Substitutions in a minibinder against an OmpA-like domain

The target is an OmpA-like domain-containing protein from an unclassified Rhodanobacter.

Target sequence: MTLSADAVFAFGKSDIASVSDKGRTQLDRLVRRLHRIRDVRAVHLVGYTDRIGGDAYNDALSRRRADAVREYLVAHGVPAEMITTEGRGAADPQVTCPDLSGSRLHACLAPNRRVVVSIVAMRQTEH

Starting binder sequence: QTEEFAYTYVLTNGSLRITSLEILDNSPGGKKKWKKMTKSEFMSLFNADDFDEEEMENLEELLAQ

A model of the two together, with the target as the first chain:
């Protein structure tokens, strides 16, 4: 069911603690990754949607999706000043799912409903 | 020597996957640009303990390309 992914990332106006268990599990993995990196310089968050819905709706949803991830990271100790967010709506689709409709289309488009997280960091050569 | 590197993750409801691992190429006479991190560069920057097992499986696939 693809609706839970949208619900996890769509409600930027509500407390991030209300996200689904699946969504929280992945956000917790991301938090742990960031805490293990010693010298993070920047975190860039780019939200995306699938093509269903209008452009204005998708632009807003993609931004709220990125902002929800930012809010979670800040709440878990990532400095806000190193995080940037962007919403790109239905840009850069990973899949196109031609000739499908209804629930089959929604399921097929799931890879497009995502946040891309880019982490820039520094590290000394060890060997 | 200090190296600058970048991870790219894709976060969905069902997964968190590393899709890119890059290192900044500061070759003399050239532009600064991101390039794909080689396995040798990865081994010089990181220990096995820096990543969990699921992450390491993901990274080994990525670095083999």
């Amino acid at each position: 069911m693809t609706l839970s992914a949208d619900a996890v990332f769509a409600f930027g106006k509500s407390d991030i603690a209300s996200v689904s268990d699946k969504g929280r599990t992945q956000l917790d993995r991301l938090v742990r990754r960031l805490h293990r990196i010693r010298d993070v310089r920047a975190v860039h968050l780019v939200g995306y949607t699938d093509r269903i819905g209008g452009d204005a709706y998708n632009d807003a949803l993609s931004r709220r999706r990125a902002d929800a991830v930012r809010e979670y990271l800040v709440a878990h100790g990532v400095p806000a000043e190193m995080i940037t967010t962007e919403g790109r709506g239905a840009a850069d689709p990973q899949v196109t799912c031609p000739d499908l409709s209804g629930s089959r289309l929604h399921a097929c488009l799931a890879p497009n409903r995502r946040v891309v997280v880019s982490i820039v960091a520094m590290r000394q050569t060890e060997h | 020597q200090t190296e600058e590197f970048a991870y790219t993750y894709v976060l969905t409801n069902g997964s968190l996957r590393i899709t890119s691992l890059e290192i900044l190429d500061n070759s003399p006479g050239g532009k600064k640009k991101w390039k794909k991190m080689t396995k040798s560069e990865f081994m010089s920057l990181f220990n096995a303990d820096d990543f969990d097992e699921e992450e390491m499986e993901n990274l080994e696939e990525l670095l083999a390309q």

Nothing here is measured in a lab: every structure and every effect is a computed prediction.

1. What do p.Phe51Ile and p.Asp52Thr do to the binder? Both sit in a loop, where Phe51 rests against target Arg33 and Asp52 grazes target Arg29. Prediction: Modelled affinity falls sharply, and the starting design remains the parent sequence. No reliable complex emerges, so contacts cannot explain the loss.

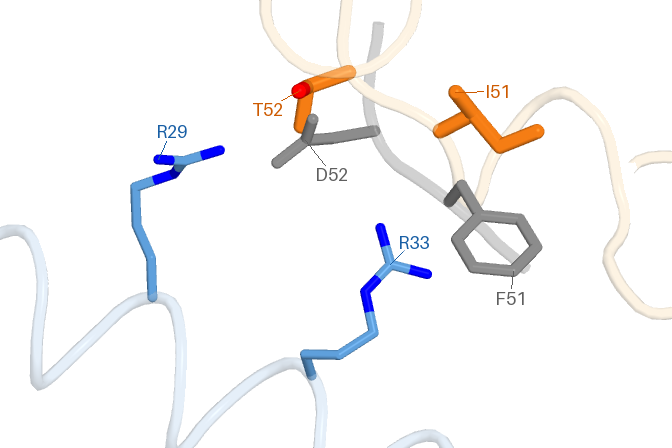
Binder substitutions p.Phe51Ile and p.Asp52Thr, with old side chains gray, new ones orange, and target Arg29 and Arg33 blue. Only one of the repeated predictions is pictured each time, with dashes for its possible hydrogen bonds; the text goes by what most predictions agree on, which may be fewer bonds.

2. How do p.Glu3Val and p.Asp49Glu fare? Glu3, in the binder's first strand, pairs backbones with target Arg123, while the loop backbone at Asp49 hydrogen-bonds to target Arg36. Prediction: The pair is expected to help and joins the parent sequence. Val3 keeps the pairing and lies against target Arg123 and Thr125, plausibly aided by valine's preference for strands. Glu49 has no stable contact. Binder Asp52 gains a salt bridge to target Arg29, while binder Asp50 loses one to target Arg123.

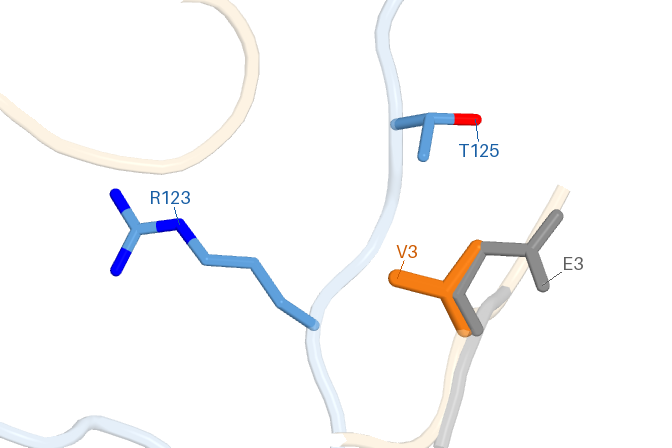
Substitution p.Glu3Val beside target Arg123 and Thr125.

3. What follows from p.Leu16Ala and p.Asp50Ser? Leu16, in the second strand, covers target Gln26, Arg29 and Leu30, and the loop backbone at Asp50 bonds to target Arg33 and Arg36. Prediction: They are predicted to diminish binding and are dropped. Ala16 reaches only target Gln26, and Ser50 bonds to target Arg123 instead. Both changes may loosen the hold on the target helix.

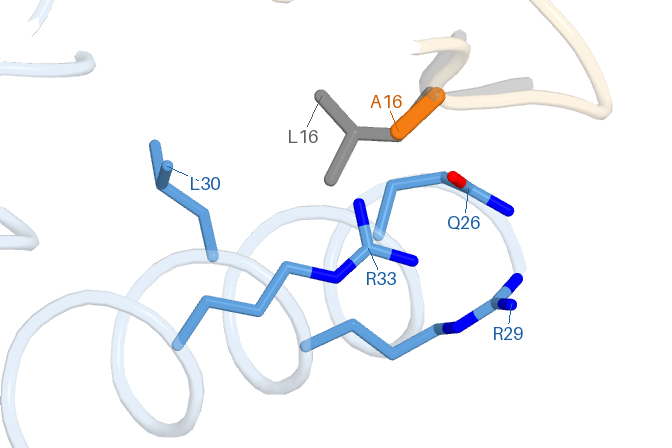
Substitution p.Leu16Ala with target Gln26, Arg29, Leu30 and Arg33.

4. What about p.Leu11Trp with p.Glu55Leu? First-strand Leu11 nestles against target Gln26 and Leu27 and pairs backbones with target Val115. Helical Glu55 forms a salt bridge with target Arg33. Prediction: The combination is expected to hurt badly and is discarded. The binder cannot be placed with confidence, perhaps because tryptophan is too bulky, the charge pair is gone, or both.

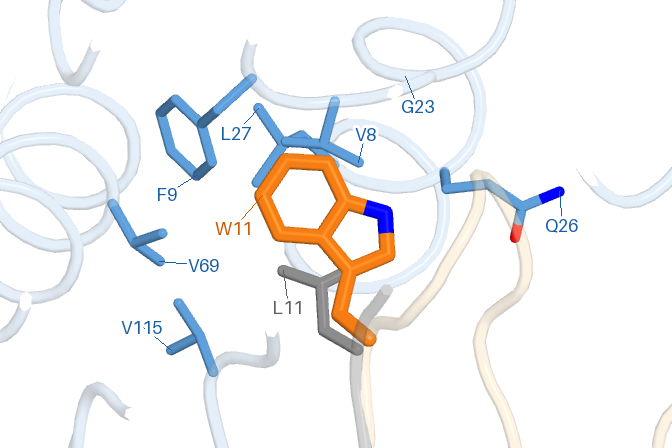
Substitution p.Leu11Trp among target residues including Phe9, Gln26, Leu27 and Val115.

5. Do p.Tyr7Trp and p.Ser15Tyr alter binding? In the binder's strands, Tyr7 meets target Arg33 and Ile37 and pairs with target Ile119, while Ser15 skims target Gln26. Prediction: Both are predicted to be tolerated, and the parent sequence stays. The new residues keep the same partners, suggesting room for larger rings but little reward.

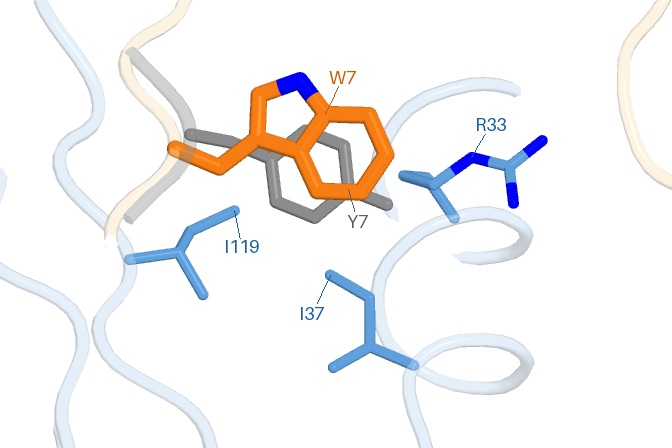
Substitution p.Tyr7Trp near target Arg33, Ile37 and Ile119.

6. What happens with p.Gly14Val and p.Phe51Ile, both in loops? Gly14 brushes target Lys22 and Gln26, and Phe51 leans on target Arg33. Prediction: Computed affinity hardly moves, and neither is kept. Val14 remains peripheral, and Ile51 only grazes target Arg33 and Arg36. Since isoleucine is tolerated here, the loss in trial 1 probably involves p.Asp52Thr, alone or in combination.

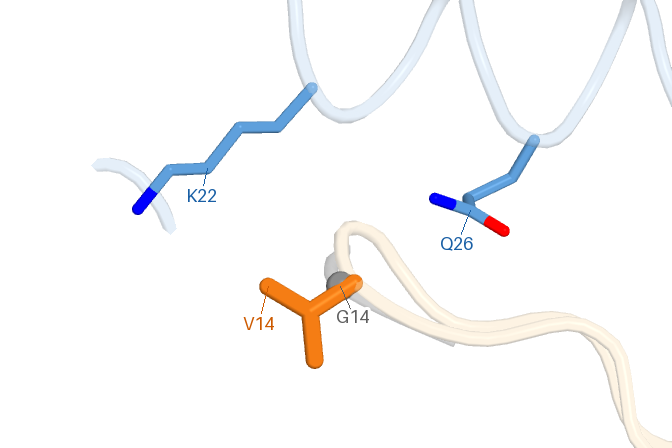
Substitution p.Gly14Val beside target Lys22 and Gln26.

7. How do the strands respond to p.Glu4Asp and p.Ser15Asp? Glu4 lies across target Val120 and Met122, while Ser15 just reaches target Gln26. Prediction: Expected affinity falls, so the parent sequence stands. Asp4 makes only glancing contacts with target Arg41, Ala121 and Met122. Glutamate's extra methylene may be needed to reach the nonpolar surface, though the new charge at Asp15 could also matter.

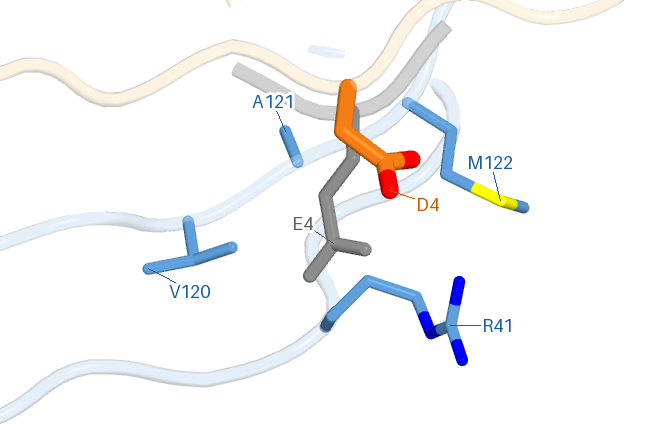
Substitution p.Glu4Asp with target Arg41, Val120, Ala121 and Met122.

8. What comes of p.Gln1His and p.Phe5Asn in the first strand? Gln1 hydrogen-bonds to target Thr125, and Phe5 spreads over target Ala121, Met122 and Arg123. Prediction: The pair is predicted to be severely damaging and is left behind. No dependable binding geometry appears. Losing the broad aromatic face is a plausible cause, but neither change is isolated.

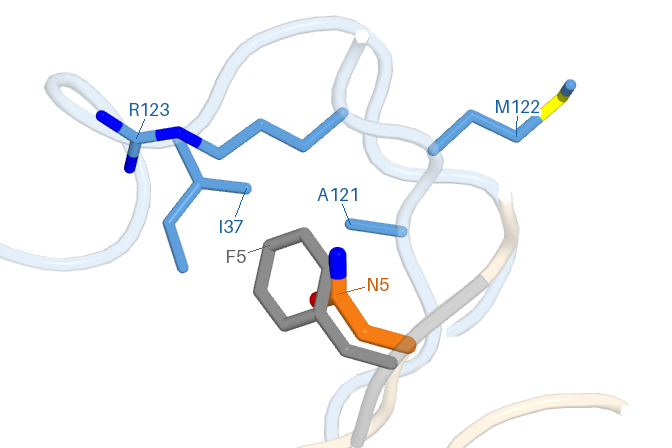
Substitution p.Phe5Asn near target Ile37, Ala121, Met122 and Arg123.

9. What is the effect of p.Val10Phe and p.Phe51Asp? First-strand Val10 contacts target Arg114, and loop residue Phe51 contacts target Arg33. Prediction: Modelled affinity falls steeply, and both are dropped. Without a trustworthy complex, the cause is open: a ring might crowd the strand, or another acid might disturb an already acidic loop.

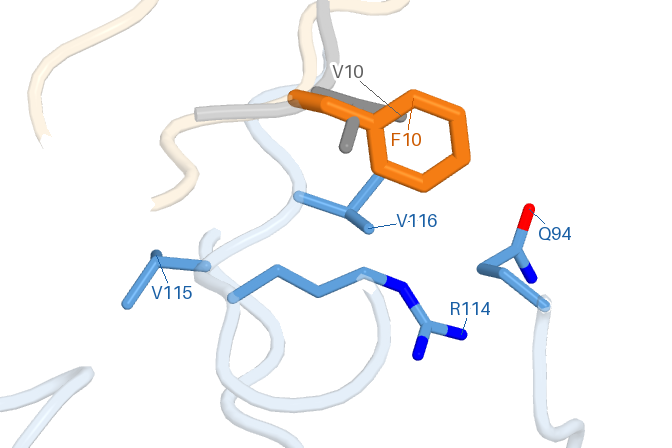
Substitution p.Val10Phe with target Gln94, Arg114, Val115 and Val116.

10. Where do p.Tyr9Gln and p.Asp52Glu lead? First-strand Tyr9 touches target Arg33 and Ile119 and pairs with target Val117. Loop residue Asp52 makes a salt bridge to target Arg29. Prediction: They are expected to hurt greatly and are not retained. Gln9 keeps only the backbone pairing, and Glu52 loses the bridge despite its unchanged charge. Ring packing and charge placement may both matter.

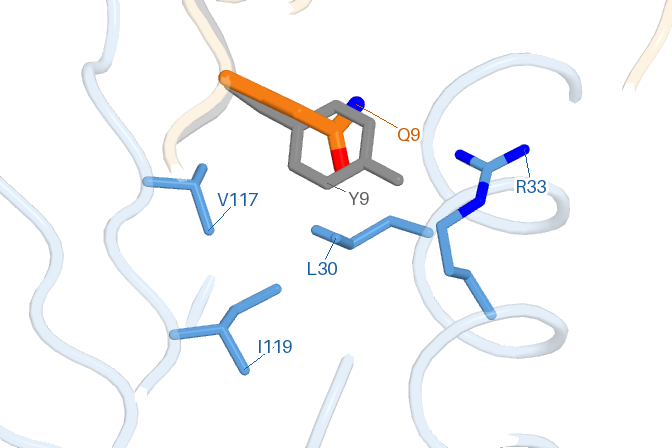
Substitution p.Tyr9Gln among target Leu30, Arg33, Val117 and Ile119.

11. What if the first strand takes p.Tyr9Val and p.Leu11Ile? Tyr9 spans target Arg33 and Ile119, while Leu11 meets target Gln26 and Leu27. Prediction: This is predicted to diminish binding, and the parent sequence is unchanged. Both backbone pairings survive, but those side-chain contacts disappear, with Ile11 touching target Val117 instead. Beta-branched residues suit strands, yet these seem unable to reach the target helix.

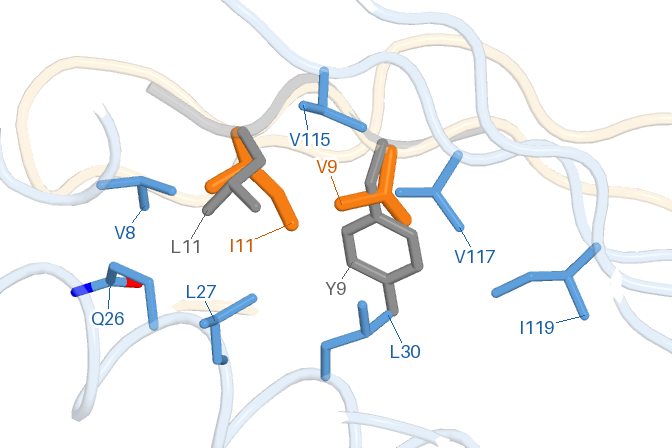
Substitutions p.Leu11Ile and p.Tyr9Val with target residues including Gln26, Leu27, Val117 and Ile119.

12. How do p.Thr2Ser and p.Ala6Met affect the same strand? Thr2 rests on target Met122, and Ala6 scarcely reaches target Ile119 and Val120. Prediction: Computed affinity rises, and both enter the parent sequence. Ser2 shifts to target Gln124, while Met6 lies over target Ser118 and Val120. Methionine's long nonpolar side chain may cover surface that alanine leaves open, although the gain belongs to the pair.

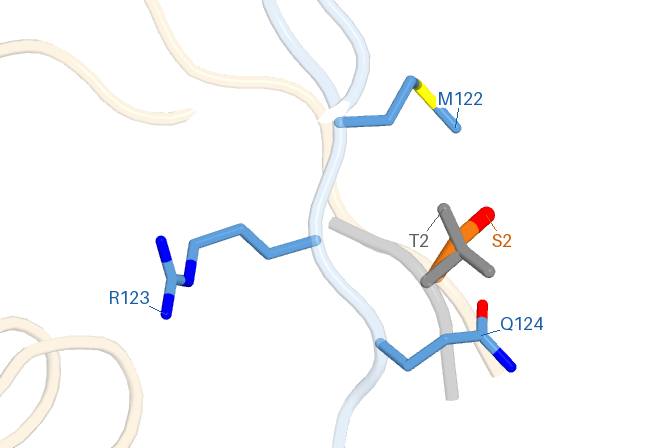
Substitution p.Thr2Ser beside target Met122, Arg123 and Gln124.

13. What do p.Thr8Ser and p.Phe51Leu bring? First-strand Thr8 lightly contacts target Val116, Val117 and Ser118, and Phe51 sits against target Arg33. Prediction: They are predicted to be damaging and are set aside. Both new residues make only faint contact. Because isoleucine is tolerated at position 51, serine's weaker strand preference may contribute, but the contacts do not settle it.

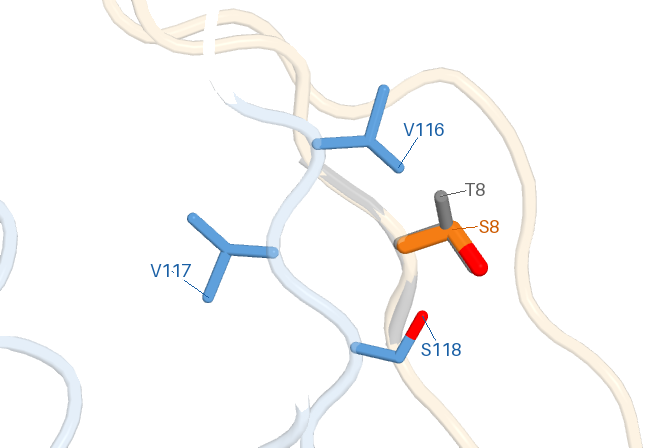
Substitution p.Thr8Ser near target Val116, Val117 and Ser118.

14. How does the binder take p.Phe5Gln and p.Asn13Thr? Phe5 covers target Ala121 through Arg123. Loop residue Asn13 touches target Phe9 and hydrogen-bonds to target Ser20 and Gly23. Prediction: Expected affinity falls far, and neither is carried forward. Gln5 retains its backbone pairing but lies only against target Arg123, and Thr13 loses the hydrogen bonds. Together with trial 8, this suggests that position 5 needs its ring.

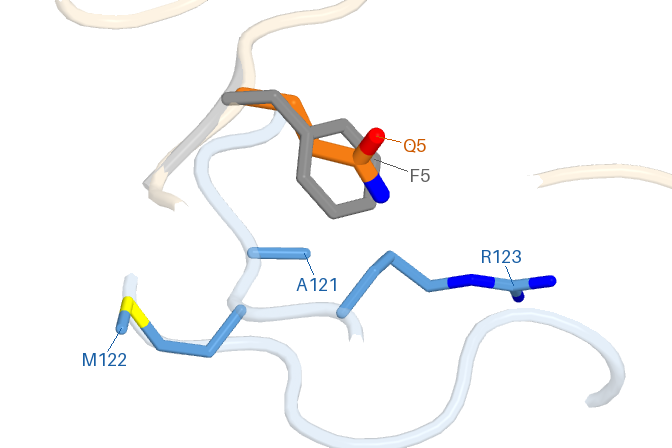
Substitution p.Phe5Gln with target Ala121, Met122 and Arg123.

15. What about p.Phe5Tyr with p.Glu54Met? Phe5 occupies that same patch, and helical Glu54 forms a salt bridge with target Arg29. Prediction: The pair is predicted to be tolerated, without replacing the parent sequence. Tyr5 preserves the ring's contacts, consistent with an aromatic preference. Met54 only grazes target Arg29, so this bridge appears dispensable.

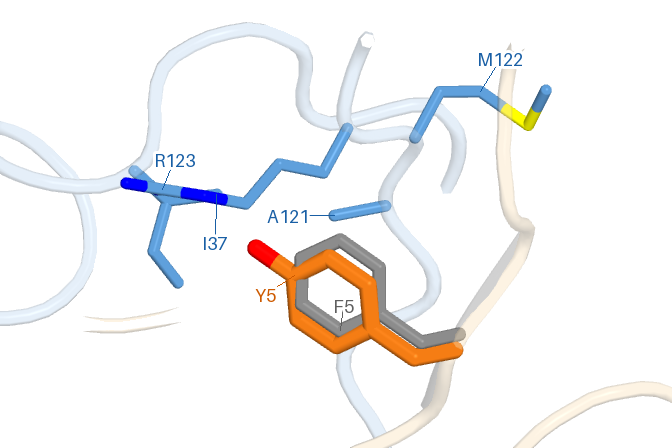
Substitution p.Phe5Tyr beside target Ile37, Ala121, Met122 and Arg123.

16. What results from p.Tyr7Phe and p.Asn13Asp? Tyr7 now lies against target Ile37 and Ile119, while Asn13 engages target Phe9, Ser20 and Gly23. Prediction: Together they are predicted to boost binding, and both are kept. Phe7 rests on target Arg33 and still pairs with target Ile119, Asp13 has no lasting contact, and binder Leu16 gains packing against target Gln26. These contacts do not clearly explain the gain.

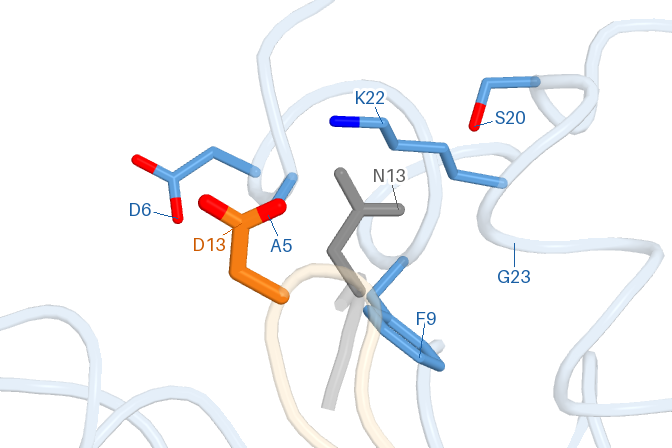
Substitution p.Asn13Asp with target residues including Phe9, Ser20 and Gly23.

The best design carries p.Thr2Ser, p.Glu3Val, p.Ala6Met, p.Tyr7Phe, p.Asn13Asp and p.Asp49Glu. Its interface is confidently modelled, and its predicted binding is far better than the starting design's.

Final binder sequence: QSVEFMFTYVLTDGSLRITSLEILDNSPGGKKKWKKMTKSEFMSLFNAEDFDEEEMENLEELLAQ

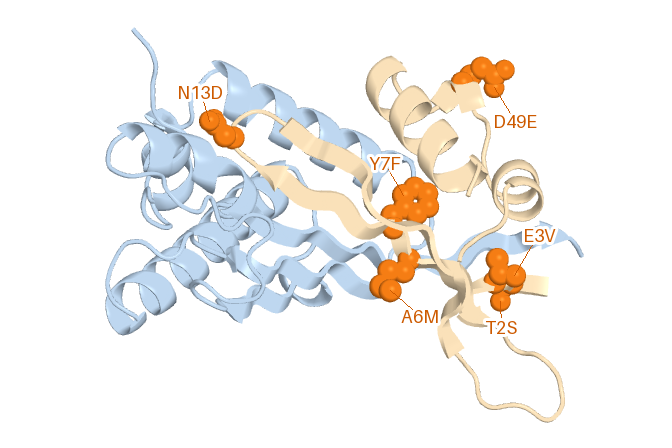
The final complex, with the target pale blue, the binder pale orange, and side chains that differ from the start as orange spheres.

For this target, the predictions favor a binder strand whose odd-numbered residues, from 1 to 11, pair backbones with the target strand from Thr125 back to Val115. Along the binder strand, they favor aromatic rings at 5, 7 and 9, leucine at 11, valine at 3 and 10, threonine at 8, and side chains at 4 and 6 long enough to cover target Val120. Binder Leu16 adds packing on the target helix, whose Arg29 and Arg33 meet binder Asp52 and Glu55.

The predictions argue against polar amides at binder positions 5 and 9, shorter side chains at 4, 9 and 16, large rings at 10 and 11, and replacing Asp52. Every trial changes two residues together, so these single-position preferences remain inferences.